# Nanobody mutations at the surface of a PPM-type phosphatase

An aspartate set in a strand, part of an acidic cluster, is the most distinctive residue of this site, which also includes methionine-rich loops and a helical patch. The target is a PPM-type phosphatase domain-containing protein from unclassified Candidatus Epulonipiscium, and the binder is a nanobody. All structures and binding effects are computed rather than measured.

Target sequence: MILVSYGKVDIGLIRKTNQDNIFICDTNIGALSNLYIVADGMGGLANGDRASQTAISEFVKYIKDLEDVVLTTPEQIINFLRRGVNHTNYILYKKSKELFGIDGMGTTFTAATIIGNYIYISHVGDSRAYAINKRHIIQLTIDHSLVQEMYQNGLIALDEMSTHPMGHMITRAIGTSEITKIDNFMYELVDVDYILLCSDGVTRMLTDDELFTIITKFQNNTLEKLVDNIIYNANLNGGHDNIALIMLANLEVN

Starting nanobody: QVQLVESGGGVVQPGRSLRLSCAASGFTTRSDLMGWYRQAPGKQRELVAYIFLEAGEIRYADSVKGRFTISRDNSKNTMYLQMNSLKPEDTAVYYCARNRREGRLFFYWGQGTQVTVSS

Predicted complex (target, then binder):
Amino acid sequence: MILVSYGKVDIGLIRKTNQDNIFICDTNIGALSNLYIVADGMGGLANGDRASQTAISEFVKYIKDLEDVVLTTPEQIINFLRRGVNHTNYILYKKSKELFGIDGMGTTFTAATIIGNYIYISHVGDSRAYAINKRHIIQLTIDHSLVQEMYQNGLIALDEMSTHPMGHMITRAIGTSEITKIDNFMYELVDVDYILLCSDGVTRMLTDDELFTIITKFQNNTLEKLVDNIIYNANLNGGHDNIALIMLANLEVN
Amino acid sequence: QVQLVESGGGVVQPGRSLRLSCAASGFTTRSDLMGWYRQAPGKQRELVAYIFLEAGEIRYADSVKGRFTISRDNSKNTMYLQMNSLKPEDTAVYYCARNRREGRLFFYWGQGTQVTVSS
């Protein structure tokens, strides 16, 4: 599998600071073949915009420091990523607590690596990963959001989720508690043309169907043009939040 | 400085009632959202009720609708959960929750109070 990627962050139209960050490495990093991260930072006080960058830096340091780890089974890969996110959470929590007390900083954190024909994802928050082919778009992650919990427990209907006034509220982040539950996913990449990682600046402005339409319309263009058009359409639909995304393409399909 | 303290849990027989309290301190009056979670042994936590103060919206999970009532007393900065017609499946640790002071994180909660419904 030969991968090409492109990613971009955009402040959006309404916010005055950008608290979203990405990391892209298409080549070996520590014991991983590649690494892709989207982090959506949050904070009510000074340095809230640094939570996402600090989380990325600490996680990448963990990966590089453990370059000799043995990653031959899916279980080993999943556990390695989970331990990395746990480590990152603890470090960010300590720094936040020391600097700001209980009103510290936090971030969503979605990290992905592709090894063999499998994608491995470690996930906290409401950033998303999608798999896309010519026929459909499928969300690979499950949002850690209040509206997701409201729906799952029967407090609201499915059609109320996208319009709910609390739709931006999340139920998990890294850095805000000493321990947070981390979701881990493994999927085989069969008939997958693109992988999209994105913050909610994309998904609050664009539905899955709108994303699919943009991606299929621009599939014969460069990844840069595709990413730029996603950002453009998110901003046309309001640009209410910071925007971050990474698009991966399998060159062997084209 | 910010604190939530749950109380009112106990052991009761099926069909009985309990009233849980959540006392809050260190919060401003500008909280938008308050709610109750529960976690049974070996299960994921679940949201059972919330109140969205701005719109006056109150919602209940299907599992408790018609049996539980959320309310608040602004003069005491206290939220309540009246639990009627209790069932063994209501056995859990109950937590109150509200949104973080300035943000999108719905994550402040107390230590929890145990409710046990057994025959």

Numbering is sequential along each chain. Each variant is built from and compared with the reference, the best design so far. Mutated residues belong to the binder, and their contact partners to the target.

## 1. E57T and R104H

Glu57 in CDR2 grazes target His164. Arg104 in CDR3 forms salt bridges with Asp40, Asp126 and Asp200 and lies against His168, Met169 and Ile170. By the model, the variant is far less likely to bind. It has no reliable placement, plausibly because short, mostly neutral histidine cannot serve the acidic cluster.

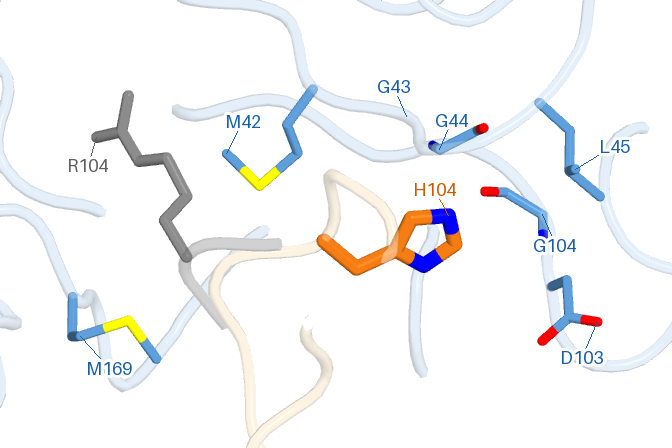
R104H overlaid on the earlier pose, with the old side chain gray, the new orange, and target residues including Met42 and Met169 blue. The close-ups each come from a single predicted structure, whose polar contacts are dashed; the text goes by what most predictions agree on, which may be fewer bonds.

## 2. R104W and F106Y

Arg104 pairs with the aspartates, while Phe106 in CDR3 touches Leu146 and shares a backbone hydrogen bond with Ile170. These mutations are predicted to be very harmful. No convincing binding mode emerges, suggesting that aromatic bulk cannot replace charge, although F106Y may contribute.

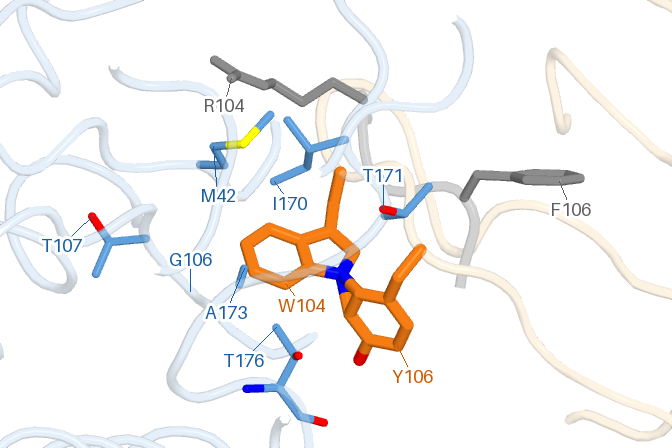
R104W and F106Y with target Met42, Ile170 and Thr171.

## 3. L33R and R104F

Leu33 in CDR1 rests on Leu146, and Arg104 engages the acidic cluster. The result is far inferior by the score. Its position is uncertain, and an arginine added in CDR1 apparently cannot make up for the one removed from CDR3.

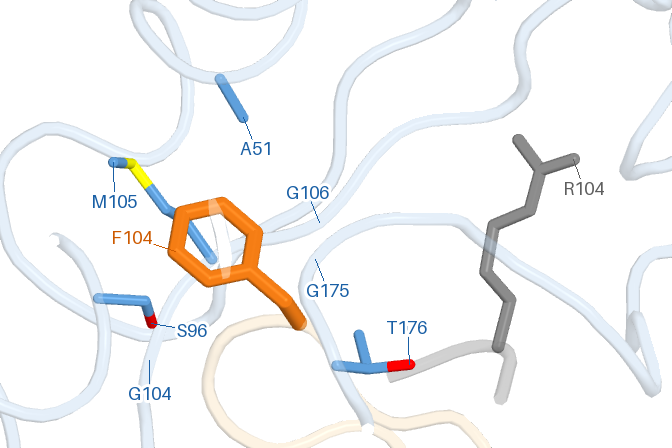
R104F overlaid on the earlier pose, with target Gly104, Met105 and Thr176.

## 4. F52M and E57Y

In CDR2, Phe52 lies against Pro165 and Met166, and Glu57 brushes His164. The pair is predicted to destabilize the complex. Both new residues keep those partners, while binder Arg104 loses target Met169. Such small shifts do not clearly explain the result.

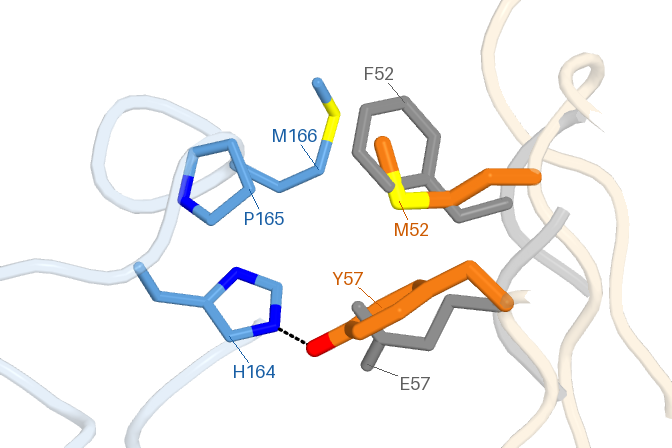
F52M and E57Y with target His164, Pro165 and Met166.

## 5. F52N and L105I

Phe52 covers Pro165 and Met166, while Leu105 in CDR3 meets Ile170, Thr171, Arg172 and Thr176. This variant is superior by the score and replaces the starting design as the reference.

Asn52 only skims Met166, and Ile105 sits against Met42 and Ile170. Binder Leu33 moves from target Leu146 to Met166 and Met169. Branched isoleucine may fit better, or the smaller residue 52 may let its neighbours settle, but neither effect is isolated.

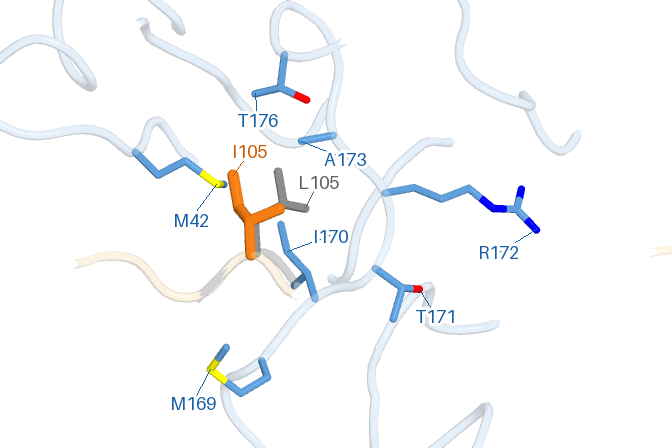
L105I with target Met42, Ile170, Thr171 and Thr176.

## 6. F107H

Phe107 in CDR3 leans on Thr171. Its replacement is predicted to be helpful and is carried forward. His107 makes only glancing contact with Ile102, while binder Ile105 picks up target Thr171 and framework contacts rearrange. A smaller, more polar ring may suit this peripheral position.

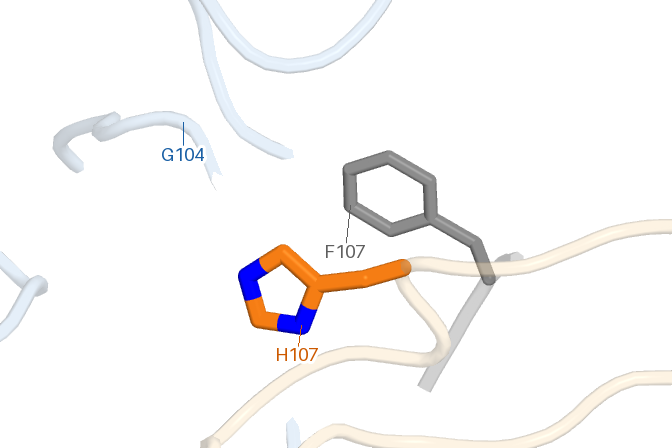
F107H near target Gly104, with the old binder overlaid on the new pose.

## 7. R59F and I105L

Arg59 in CDR2 runs along Met150 and Leu155, hydrogen-bonds to the Leu155 backbone and forms a salt bridge with Glu160. Ile105 touches Met42, Ile170, Thr171 and Arg172. Together, the mutations are predicted to destabilize the complex greatly.

Phe59 retains only the nonpolar contacts, and Leu105 trades Met42 and Arg172 for Thr176. Binder Tyr37 and Leu47 also lose target Glu149. Losing arginine's polar bonds is a likely cause, though the mutations are not separated.

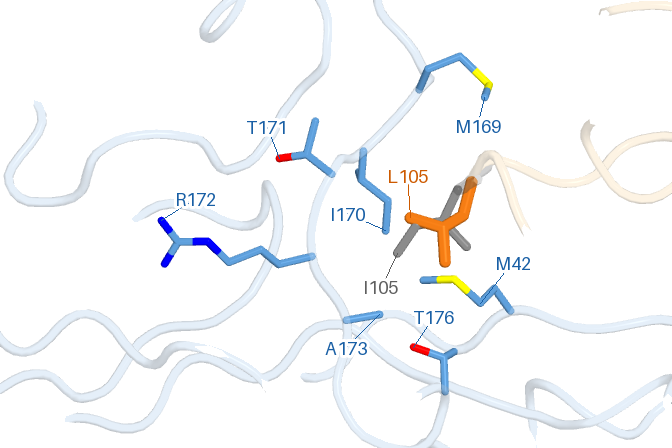
I105L with target Met42, Ile170, Arg172 and Thr176.

## 8. L33I and G103L

Leu33 contacts Met166 and Met169, while Gly103 in CDR3 scarcely reaches Met169. The variant is more likely to bind, by the model, and becomes the reference.

Ile33 keeps the same partners. Leu103 nestles against Met42, Gly104 and Met105, and binder Glu102 gains a backbone hydrogen bond with target Gly43. The added hydrophobic burial is a plausible explanation, although L33I may also help.

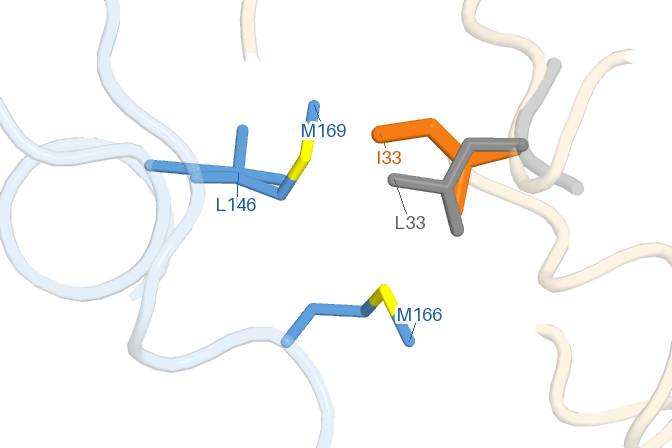
L33I with target Leu146, Met166 and Met169.

## 9. R104M and I105W

Arg104 links the aspartates with Met42 and the loop from His168 to Ile170. Ile105 lies along Ile170, Thr171 and Arg172. By the score, this variant is far inferior.

Met104 keeps His168 and the backbone bond with Ile170 but forms no salt bridges, and Trp105 meets Met42, Ile170 and Thr176. Length without charge seems insufficient at position 104, though tryptophan's bulk could add a cost.

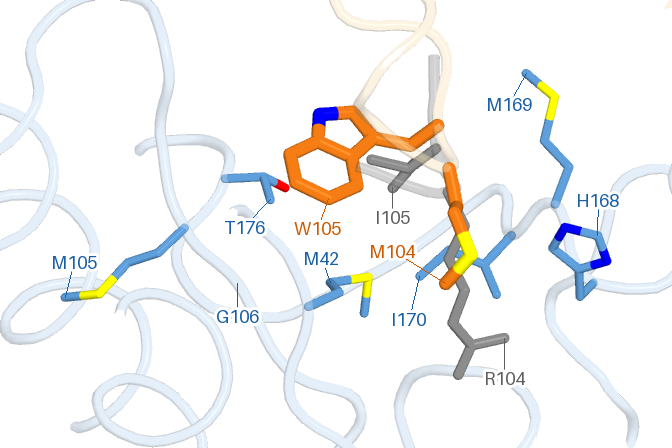
R104M and I105W with target Met42, His168, Ile170 and Thr176.

## 10. Y50M and F106Y

Tyr50 in CDR2 sits among Leu146, Met150 and His164. Phe106 now only brushes Leu146, Met169 and Ile170. The combination is predicted to be harmful. Met50 touches Met150 and Met166, and Tyr106 remains marginal. An aromatic ring at position 50 may span the target's helix and loop better than a flexible chain.

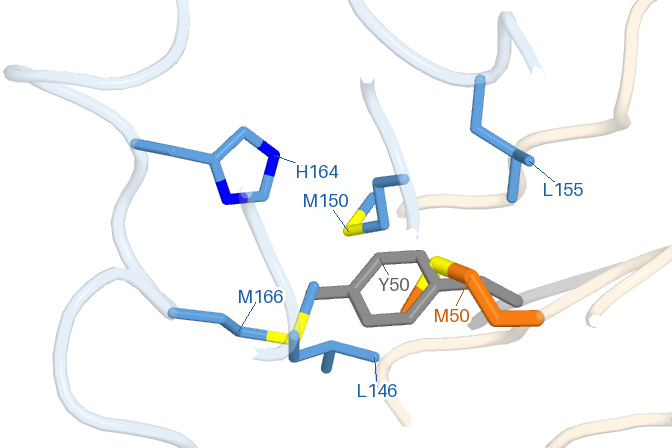
Y50M with target Leu146, Met150, His164 and Met166.

## 11. R59I

Arg59 lies across Met150 and Leu155, bonding to Glu160 and the Leu155 backbone. This mutation alone makes the nanobody far less likely to bind, by the model.

Ile59 merely touches Leu155, and framework Asp62 and Lys65 lose their hydrogen bonds to the target backbone at Asn153 and Gly154. Arginine's reach and charged tip probably secure this whole flank.

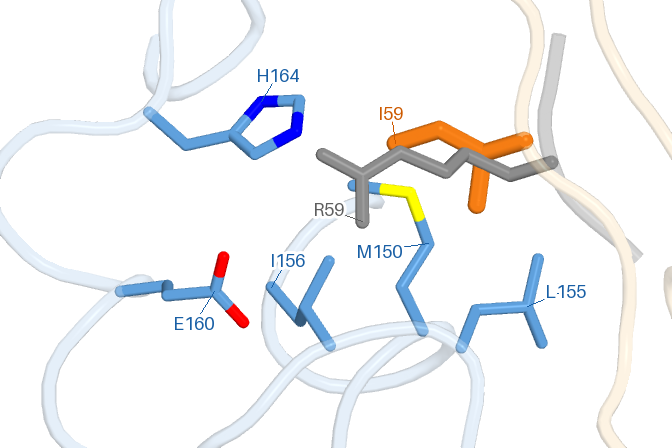
R59I with target Met150, Leu155 and Glu160.

## 12. I33V

Ile33 rests against Met166 and Met169. Shortening it is predicted to be harmless but brings no gain, so the reference stands. Val33 keeps only Met166, while binder Phe106 settles onto target Leu146, perhaps offsetting the loss.

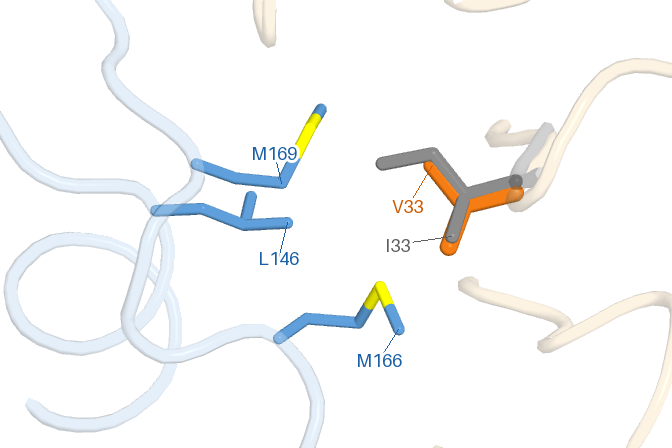
I33V with target Leu146, Met166 and Met169.

## 13. E57S

In the reference, Glu57 hydrogen-bonds to His164. The variant is about equal by the score and is not adopted. Ser57 has no lasting contact, but binder Tyr50 now hydrogen-bonds to target His164, which may compensate.

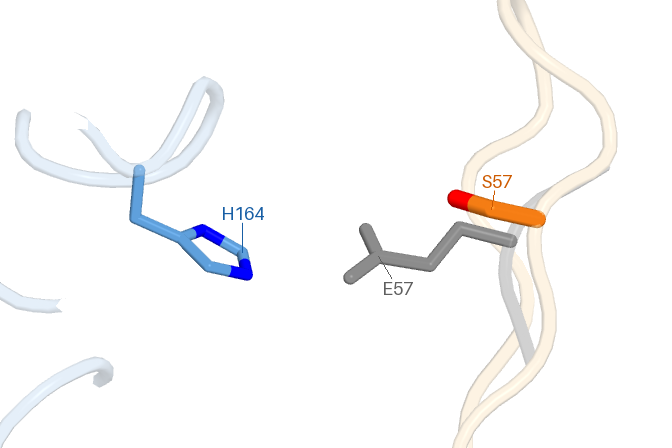
E57S with target His164.

## 14. L103G and I105P

Leu103 covers Met42, Gly104 and Met105, and Ile105 meets Ile170, Thr171 and Arg172. A large destabilization of the complex is predicted.

Gly103 makes only faint contacts, Pro105 exchanges Arg172 for Met42, and binder Glu102 loses its bond to target Gly43. Both lost burial and proline's constraint on the backbone could be responsible.

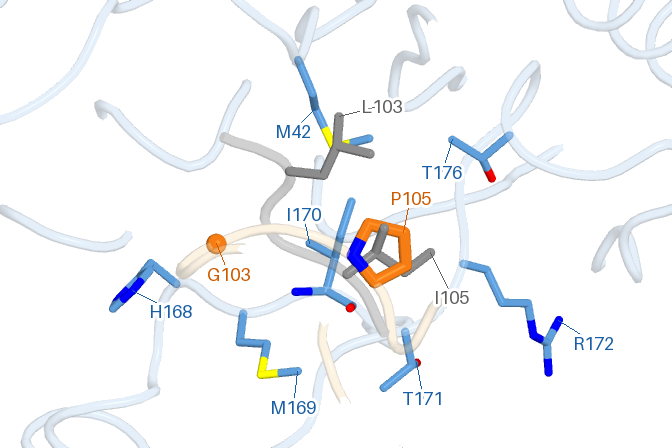
L103G and I105P with target Met42, Ile170, Thr171 and Arg172.

## 15. R100I and E102P

In CDR3, Arg100 forms a salt bridge with target Asp103. Glu102 lies on Gly43 and Gly44, with a backbone bond to Gly43. By the model, binding is about as likely as before, and the reference is retained.

Ile100 hardly reaches the target, and Pro102 stays on the glycines without the hydrogen bond. New contacts, including a bond from binder Tyr108 to the target's Ile102 backbone, may balance the losses.

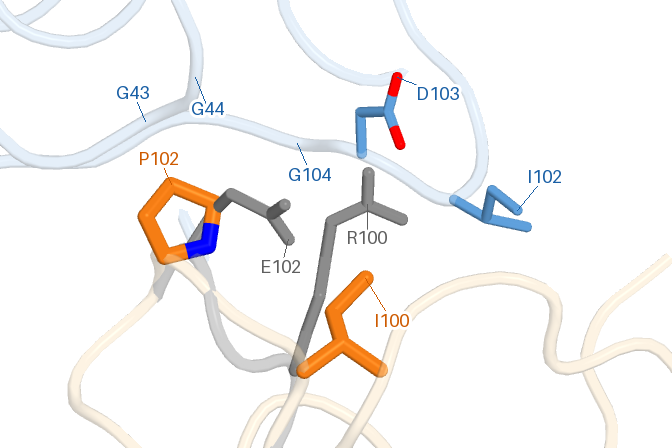
R100I and E102P with target Gly43, Gly44, Ile102 and Asp103.

## What this target wants from a binder

The best design is variant 8, which carries L33I, F52N, G103L, L105I and F107H. It is far superior to the start by the score, and its interface is confidently predicted.

Final sequence: QVQLVESGGGVVQPGRSLRLSCAASGFTTRSDIMGWYRQAPGKQRELVAYINLEAGEIRYADSVKGRFTISRDNSKNTMYLQMNSLKPEDTAVYYCARNRRELRIFHYWGQGTQVTVSS

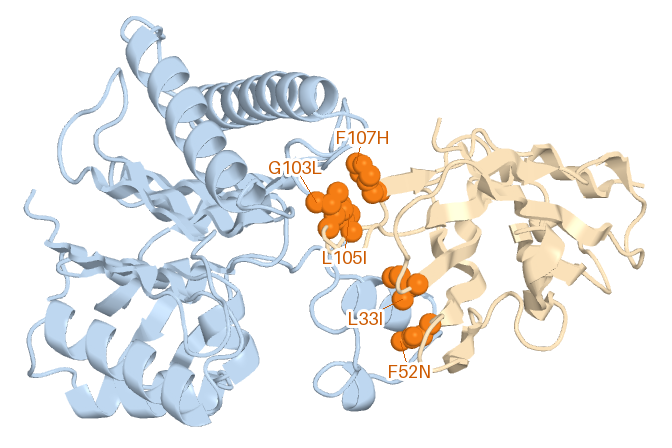
The final complex, with the target pale blue, the binder pale orange and side chains that differ from the start as orange spheres.

The predictions favor arginine anchors at binder position 104, facing target Asp40, Asp126 and Asp200, and at position 59, facing Glu160 and the Leu155 backbone. Every variant lacking either fares far worse, although only Arg59 is replaced on its own.

Around these anchors, they favor nonpolar packing: binder Leu103 against target Met42 and Met105, Ile105 along the Ile170 loop, isoleucine or valine at position 33 against Met166, and probably Tyr50 over Leu146 and Met150. Histidine is preferred to phenylalanine at 107, while positions 57, 100 and 102 tolerate some change. The predictions argue against exchanging either anchor for a neutral side chain, and against combining glycine at 103 with proline at 105.